# Nanobody design against an HTH gntR-type domain-containing protein

Target sequence: MLLPPATPADVMQVKVMNKKEFVTQDLLSKIYQDTTPGPRKLSPERQLAEEYGVSRFTIRQALEKLVSIGVVRIVQGSGAWINEQARNNPLVYNSITEKRFDQIRYRMLSLHKKRPDKAAQQIFGIGEESFIWHFCRLRYVDDAPVQLEISSLPVADFPDLNQQAIEHSIQQYVLGKGLTISHMLTTYRAVSVSREQAVLLGCKKGSPAMHINNRGILEGGRVFEVSDIIDINYTCTYVIPYNRDTLTRRQNQGV

Starting nanobody, numbered sequentially like the target: DVQLVESGGGLVQPGGSLRLSCAASGRPFSGLPMGWFRQAPGKEREFVVAILLDFVFYDAVSLEGRFTISRDNAKNTVYLQINSLRPEDTAVYYCASVFFSLSLSADDPEQWDYWGQGTLVTVSS

Structure prediction before any mutation:
């Protein structure tokens, strides 16, 4: 007799959403479905709590997430308003960006200066005589290692990069230099954890993981950081508006 | 650039012990992957042991407990302690290093960028 797949509790726990996650996703869906023109205000927290059957605290947490991804803004004394841009762009939120600061800890494993190879010279716009920082760190979420990160930054821009910066927020360190971050260019690829990675992450070799290659880009287009990351607990949710023009173009090309 | 210099090789009797040293120069090496490989006459270079950040990786069954790697960051030196030496341990022993990457496989010599010139260990038969 073939055994059935493990129970949802054993294999599919990731399908069971907590109350905050459900409210966040349901509000997001309703915001995207509402085509009423003009500025719109969300119902008061008390009313939302009643409608969803959850605490007001849960509603506040859901609203905090919607603010963090740019869908909602809080106007003091007026309430929560839907950002007019919410329907114009794909929204992506994920297991990395939704963690609170107090859930996250970094441990620096190494920090070195090195000469840039040809790729790094081109990416950072620097010469062979320059130096880049090369560091490795682990990210812990709720005391469990979830990410192994290898990153590079130009030394000339960040001469005082140190363990304290690496074990906190690199983005805050960069902003503290008076630099303005424009965007991240990020590539995702499903991979299996190597033996070496597994030891550092405390998981089994061959476990599923997400390889994340990231470039941090300053206003003006210059790259300030390149990272390679293995994440063993990565999830990502996209909200992608339907685009009829894309469908028509694909039909015309026979795809 | 990282420059690696091995020392401590020589002639030893079977059952003896030897400690090899690998001094790194040119820049601090704390946190760099460090490895030991060996090459017997007429054979390919084979993996012995490595330390990747804080974790040690051994060659498979053939090196059960006889080889120990350690690191002294203050001296920029990594050591290979070899105990219970056997004639088949006769080889040139190489120290290697590389900047850590997600593609690193510790037992693949092609994954290592910096190599010392080696130190000969001869175990008399």
């Amino acid at each position: 007799m073939l055994l059935p797949p493990a129970t949802p509790a054993d294999v599919m726990q990731v399908k069971v959403m907590n109350k905050k996650e459900f409210v966040t996703q349901d509000l997001l869906s309703k915001i995207y479905q509402d085509t009423t023109p003009g500025p719109r205000k969300l119902s008061p927290e008390r009313q939302l709590a009643e409608e969803y059957g959850v605490s007001r605290f849960t509603i506040r947490q859901a609203l905090e997430k919607l603010v963090s991804i740019g869908v909602v803004r809080i106007v003091q004394g007026s309430g929560a308003w839907i950002n007019e841009q919410a329907r114009n762009n794909p929204l992506v939120y994920n297991s990395i960006t939704e963690k609170r600061f107090d859930q996250i800890r970094y441990r620096m494993l190494s920090l070195h200066k090195k000469r840039p190879d040809k790729a790094a010279q081109q990416i950072f716009g620097i010469g062979e005589e320059s130096f880049i920082w090369h560091f490795c760190r682990l990210r812990y979420v709720d005391d469990a290692p979830v990410q192994l990160e290898i990153s590079s930054l130009p030394v000339a821009d960040f001469p005082d990069l140190n363990q304290q910066a690496i074990e906190h927020s690199i983005q805050q360190y960069v902003l503290g230099k008076g630099l303005t971050i424009s965007h991240m260019l990020t590539t995702y690829r499903a991979v299996s954890v190597s033996r070496e990675q597994a030891v550092l992450l405390g998981c089994k070799k061959g476990s599923p993981a997400m390889h994340i290659n990231n470039r941090g880009i300053l206003e003006g287009g210059r790259v300030f950081e390149v990272s390679d990351i293995i994440d063993i607990n990565y999830t990502c949710t996209y909200v992608i508006p339907y685009n009829r023009d894309t469908l028509t173009r694909r039909q015309n090309q026979g795809v | 650039d990282v420059q690696l210099v091995e020392s401590g090789g020589g002639l030893v009797q079977p059952g003896g012990s030897l400690r090899l040293s690998c001094a790194a120069s040119g820049r601090p090496f704390s946190g760099l992957p460090m490895g030991w490989f060996r090459q017997a006459p007429g054979k390919e270079r084979e993996f012995v042991v490595a330390i990747l950040l804080d974790f040690v990786f051994y060659d498979a069954v053939s090196l059960e407990g006889r080889f120990t790697i350690s690191r002294d960051n203050a001296k920029n030196t990594v050591y290979l302690q070899i105990n219970s030496l056997r004639p088949e341990d006769t080889a040139v022993y190489y120290c290697a290093s590389v900047f850590f990457s997600l593609s690193l496989s510790a037992d693949d010599p092609e994954q290592w960028d910096y190599w010392g010139q080696g130190t000969l260990v001869t175990v008399s038969s």

All structures and outcomes here come from computation, with no experimental measurement behind them.

## Mutant 1

The nanobody changes are phenylalanine 29 to histidine, leucine 32 to glutamine, leucine 102 to arginine and alanine 106 to glutamine. In CDR1, Phe29 grazes target His112 and Leu32 rests against it. In CDR3, Leu102 nestles among target Leu148, Ile150, Asp228, Ile229 and Ile230, and the backbones of Leu102 and Ala106 hydrogen-bond to target Gln197 and Glu196, respectively.

Predicted binding is far weaker than for the starting design, with no reliable pose. Putting arginine into a largely hydrophobic patch is a plausible cause, though nothing isolates it.

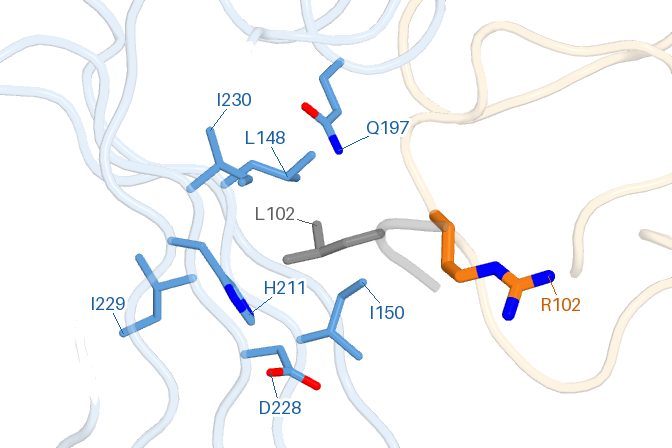
Leucine 102 to arginine overlaid near target Leu148, Ile150 and Ile230, with the old side chain gray, the new one orange and target residues blue. Only one of the repeated predictions is pictured each time, with dashes for its possible hydrogen bonds; the description keeps to bonds found in a majority of the models.

## Mutant 2

This mutant changes leucine 32 to lysine, phenylalanine 100 to glutamate, leucine 102 to tyrosine and leucine 104 to phenylalanine. Beside the Leu32 and Leu102 contacts, Phe100 lies against target Cys136, Leu148, Ile150 and Leu200, its backbone bonding to His134. Leu104 only brushes target Glu196.

It scores far below the starting design and finds no dependable placement. Glutamate probably suits Phe100's oily surroundings poorly, and tyrosine may crowd the Leu102 site.

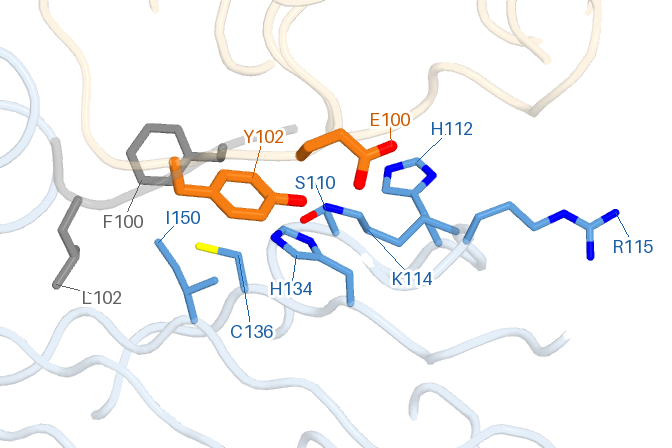
Leucine 102 to tyrosine and phenylalanine 100 to glutamate, overlaid with target His134, Cys136 and Ile150.

## Mutant 3

Next come phenylalanine 29 to leucine, leucine 32 to serine, leucine 102 to tyrosine and leucine 104 to histidine. The first two touch target His112, Leu102 fills its hydrophobic patch, and Leu104 skims target Glu196.

The mutant ranks far worse than the start, and its position is unresolved. Every mutant so far replaces both Leu32 and Leu102, so their effects cannot be separated.

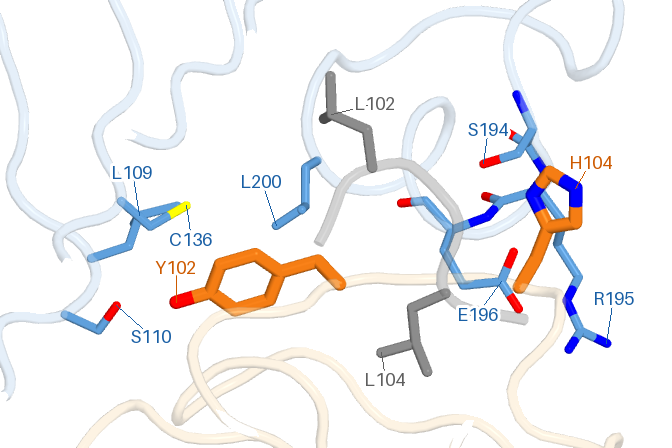
Leucine 102 to tyrosine and leucine 104 to histidine, overlaid with target Arg195, Glu196 and Leu200.

## Mutant 4

The changes are leucine 32 to tyrosine, against target His112, and leucine 104 to proline, at the fringe of target Glu196.

The pair is predicted to destabilize the complex greatly, leaving no trustworthy pose even with Leu102 intact. Tyrosine may be too bulky, or proline may distort CDR3. The starting design remains the current lead.

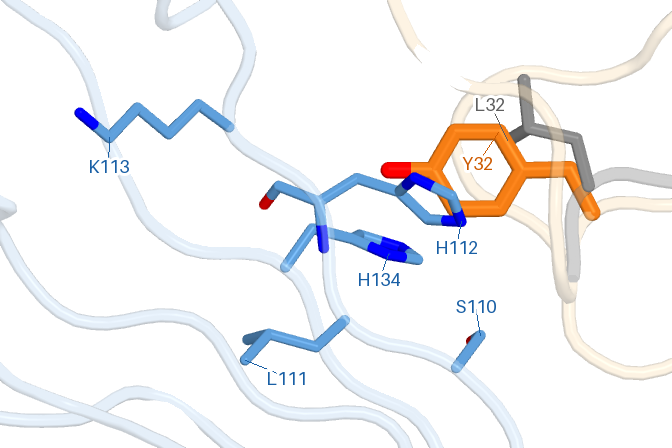
Leucine 32 to tyrosine, overlaid with target Leu111, His112 and Lys113.

## Mutant 5

In CDR3, the changes are serine 105 to lysine and aspartate 107 to arginine. Ser105 lightly touches target Glu196, while Asp107 forms a salt bridge with target Arg195.

Predicted binding is stronger, and this becomes the current lead. The nanobody's new Arg107 lies against target Arg195 despite their like charges, and Lys105 still only grazes Glu196. Arginines can stack, and extra positive charge may suit Glu196, but the contacts do not clearly explain the gain.

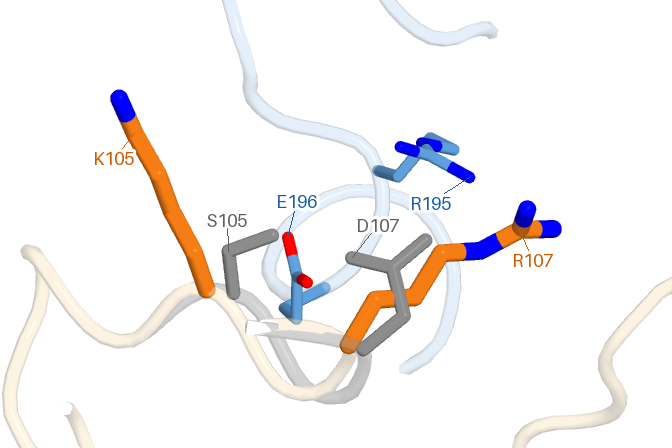
Aspartate 107 to arginine and serine 105 to lysine, beside target Arg195 and Glu196.

## Mutant 6

This one combines phenylalanine 55 to isoleucine with alanine 106 to leucine. Phe55, in CDR2, leans on target Leu200, while Ala106 touches target Glu196 and bonds to it through the backbone.

It scores below the current lead, although both replacements keep those contacts. Elsewhere, Phe57 gains target Leu200 and Tyr58 gains a backbone bond to target Arg195. Meanwhile Leu52, Leu53 and Phe99 lose target Glu196, Leu200 and His134, respectively. The cost may lie in this reshuffling.

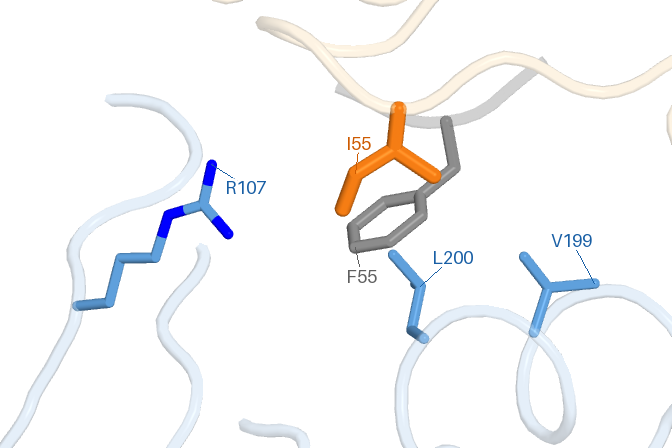
Phenylalanine 55 to isoleucine, near target Arg107, Val199 and Leu200.

## Mutant 7

Here the changes are serine 30 to asparagine, leucine 52 to lysine, phenylalanine 57 to isoleucine and phenylalanine 99 to serine. Ser30's backbone bonds to target His112, and Leu52 touches target Glu196. Phe57 covers the target helix at Arg195, Glu196 and Val199, and Phe99 meets target His112, Lys114 and His134.

Predicted binding is much weaker than the current lead's, with no settled pose. Losing both rings probably removes considerable packing surface.

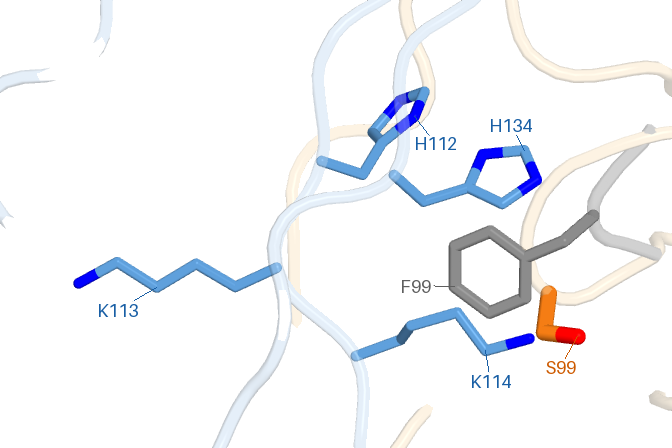
Phenylalanine 99 to serine, overlaid with target His112, Lys114 and His134.

## Mutant 8

The changes are phenylalanine 100 to valine and leucine 104 to asparagine. Phe100 spans target Cys136, Leu148, Ile150 and Leu200, whereas Leu104 hardly reaches target Glu196.

This ranks far worse than the current lead and cannot be placed reliably. Valine may be too short to bridge the target's strands and helix. However, every mutant replacing Leu104 also fares badly, so that residue may support the loop.

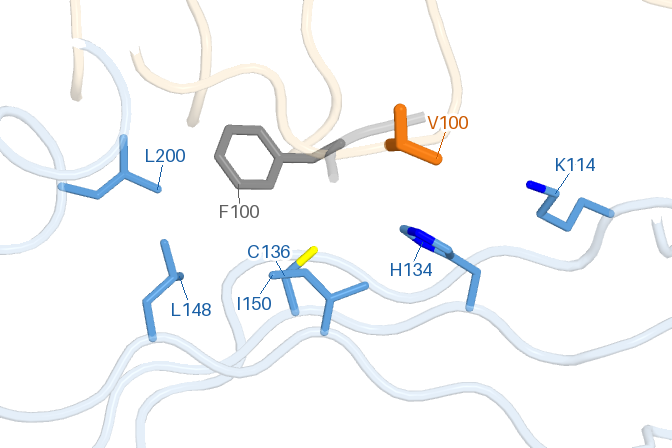
Phenylalanine 100 to valine, overlaid with target Cys136, Leu148, Ile150 and Leu200.

## Mutant 9

Now phenylalanine 99 to asparagine accompanies lysine 105 to methionine. Phe99 sits against target His112, Lys114 and His134, and Lys105 skims target Glu196.

The mutant scores far below the current lead, without a credible pose. Losing the ring's broad contact is the likelier cause, though the lost charge could contribute.

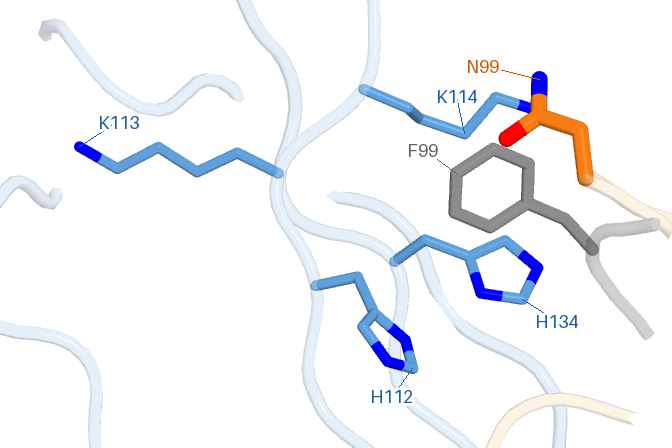
Phenylalanine 99 to asparagine, overlaid with target His112, Lys114 and His134.

## Mutant 10

The changes are proline 28 to leucine and leucine 102 to isoleucine. Pro28 brushes target His112, and Leu102 occupies the patch around target Leu148, Ile150 and Ile230.

Predicted binding is weaker than the current lead's. Leu28 makes no lasting contact, Ile102 keeps all of leucine's partners, and Tyr58 gains a backbone bond to target Arg195. These contacts leave the decline unexplained, though isoleucine's branching might fit less well.

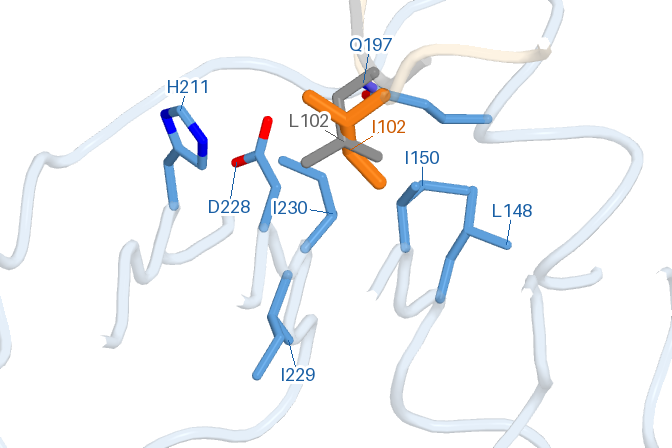
Leucine 102 to isoleucine, among target Leu148, Ile150, Gln197 and Ile230.

## Mutant 11

This mutant carries glycine 31 to serine, leucine 53 to alanine, serine 103 to glycine and alanine 106 to leucine. Gly31 grazes target Leu109, Ser110 and His112, and Leu53 contacts target Leu109, Cys136 and Leu200. Ser103 has no regular partner, while Ala106 sits on target Glu196.

The set is predicted to stabilize the complex and becomes the current lead. Ser31 also brushes target Leu111, Gly103 stays free, and Leu106 keeps the Glu196 contacts. Ala53 retains only target Leu109, but Leu52 moves from Glu196 to Leu109 and Leu200, and Phe57 reaches Leu200. Ser30 loses its bond to target His112, and Phe99 loses target His134.

A smaller residue 53 may let CDR2 settle better, although no single change can be credited. Leu106, also present in mutant 6, is evidently tolerated here.

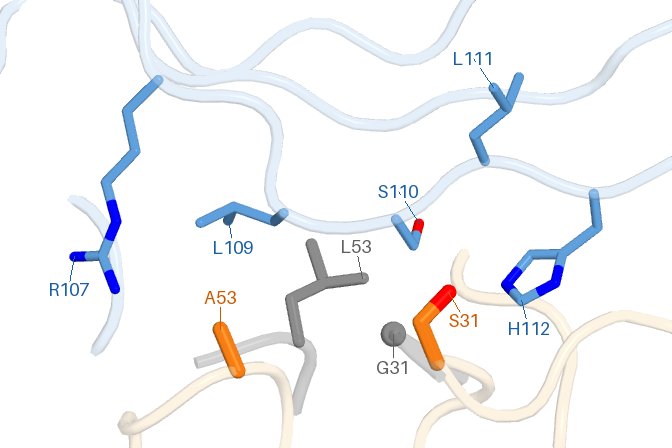
Leucine 53 to alanine and glycine 31 to serine, overlaid with target Leu109, Ser110, Leu111 and His112.

## Mutant 12

The changes are proline 33 to leucine, phenylalanine 55 to glutamate, phenylalanine 57 to tyrosine and phenylalanine 99 to methionine. Pro33 has no steady partner. Phe55 now contacts target Leu109, Leu138, Val199 and Leu200, Phe57 covers Glu196, Val199 and Leu200, and Phe99 touches His112 and Lys114.

It ranks far worse than the current lead, with no convincing pose. Burying glutamate among hydrophobic residues is a likely penalty, and Phe99's ring is lost again.

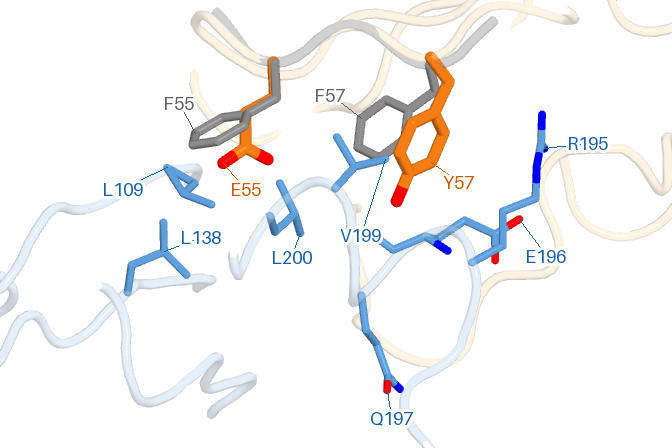
Phenylalanine 55 to glutamate and phenylalanine 57 to tyrosine, overlaid with target Leu109, Leu138, Val199 and Leu200.

## Mutant 13

Here proline 28 to aspartate joins phenylalanine 55 to isoleucine. Pro28 skims target His112, and Phe55 covers target Leu109, Leu138, Val199 and Leu200.

Predicted binding is about the same, so the current lead stays. Asp28 has no consistent contact, and Ile55 keeps only Leu109 and Leu200. Phe100 gains target Cys136 but loses its His134 bond, while Leu52 loses target Leu200 and Phe99 loses Lys114. A smaller hydrophobic residue seems tolerable at 55, unless Asp28 offsets a cost.

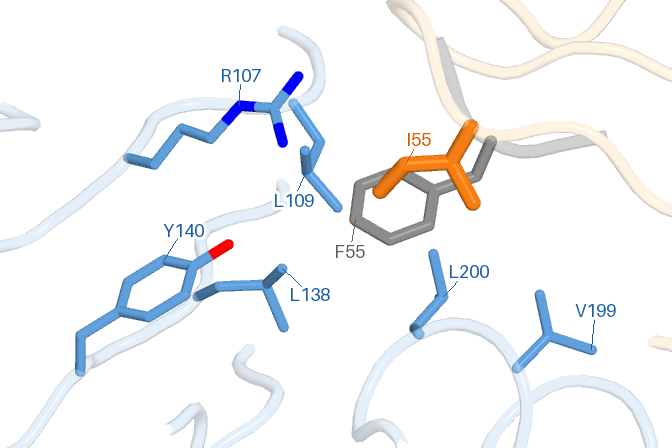
Phenylalanine 55 to isoleucine, near target Leu109, Leu138, Val199 and Leu200.

## Mutant 14

The changes are phenylalanine 57 to leucine and leucine 106 to isoleucine. Phe57 lies across target Glu196, Val199 and Leu200, while Leu106 touches Glu196 and bonds to it through the backbone.

This scores far below the current lead. Leu57 reaches only Val199, Ile106 touches Glu196 without the bond, and the nanobody's Asp59 loses a backbone bond to target Arg195. Both changes appear to loosen the hold on the helix.

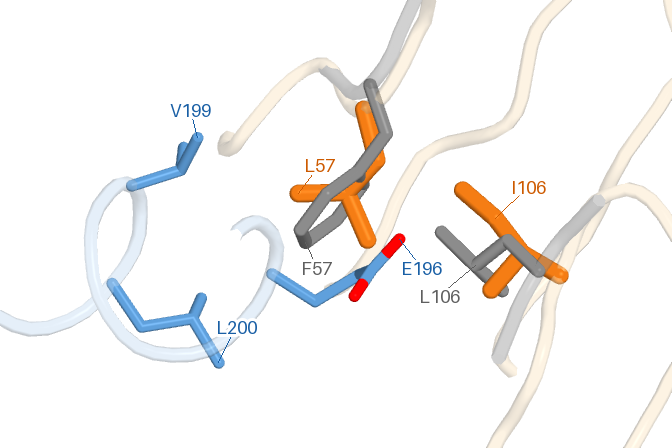
Phenylalanine 57 to leucine and leucine 106 to isoleucine, beside target Glu196, Val199 and Leu200.

## Mutant 15

In CDR1, the changes are proline 28 to aspartate and proline 33 to valine. Pro28 grazes target His112, and Pro33 makes no lasting contact.

The mutant ranks better and becomes the current lead. Asp28 now rests against His112, Val33 stays free, and Phe100 gains target Leu148. Leu32 loses target His112, Phe99 loses Lys114, and Phe100 loses its His134 bond. Removing both prolines may let CDR1 reseat. Asp28 brought no net gain in mutant 13, so its benefit alone is unclear.

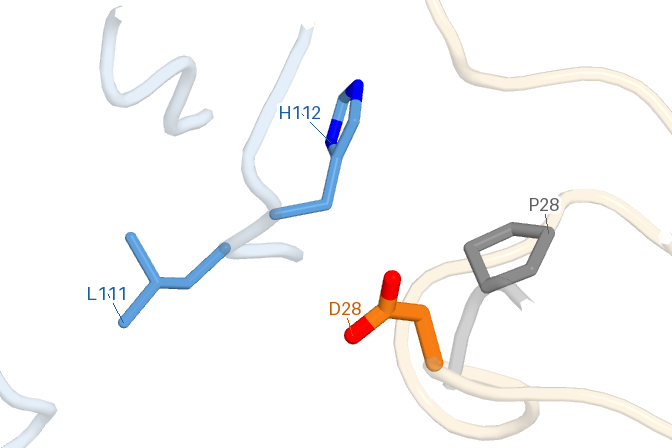
Proline 28 to aspartate, overlaid with target Leu111 and His112.

## The best design and what the target favors

Mutant 15 is the overall best, carrying forward the changes from mutants 5 and 11. It ranks far better than the start, with a confidently predicted interface.

Final sequence: DVQLVESGGGLVQPGGSLRLSCAASGRDFSSLVMGWFRQAPGKEREFVVAILADFVFYDAVSLEGRFTISRDNAKNTVYLQINSLRPEDTAVYYCASVFFSLGLKLRDPEQWDYWGQGTLVTVSS

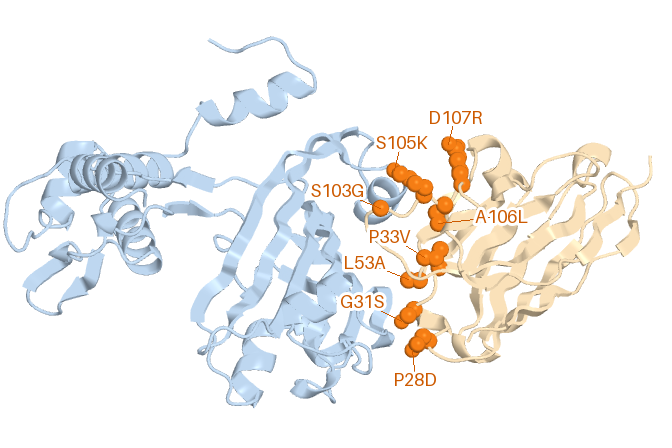
The final complex, with the target pale blue, the nanobody pale orange and changed side chains as orange spheres.

The predictions favor hydrophobic coverage of the target's strands and adjoining helix. Nanobody Leu102 fits against target Leu148, Ile150 and Ile230, with Phe100 on Leu148 and Leu200. Leu52, Phe55 and Phe57 share the surface formed by target Leu109, Leu138, Val199 and Leu200, and alanine suffices at nanobody position 53.

Around this core, nanobody Asp54 pairs with target Arg107, Ser31 bonds to target Leu111's backbone, and Asp28 and Phe99 meet target His112. The backbones of Tyr58, Leu106 and Leu102 bond to target Arg195, Glu196 and Gln197, respectively. Lys105 and the nanobody's Arg107 are favored as a pair.

The predictions argue against charges at nanobody positions 55, 100 and 102, against replacing Phe57, Phe99 or Phe100, and against disturbing Leu32, Leu102 or Leu104. Each warning rests on combined changes, so individual contributions remain uncertain.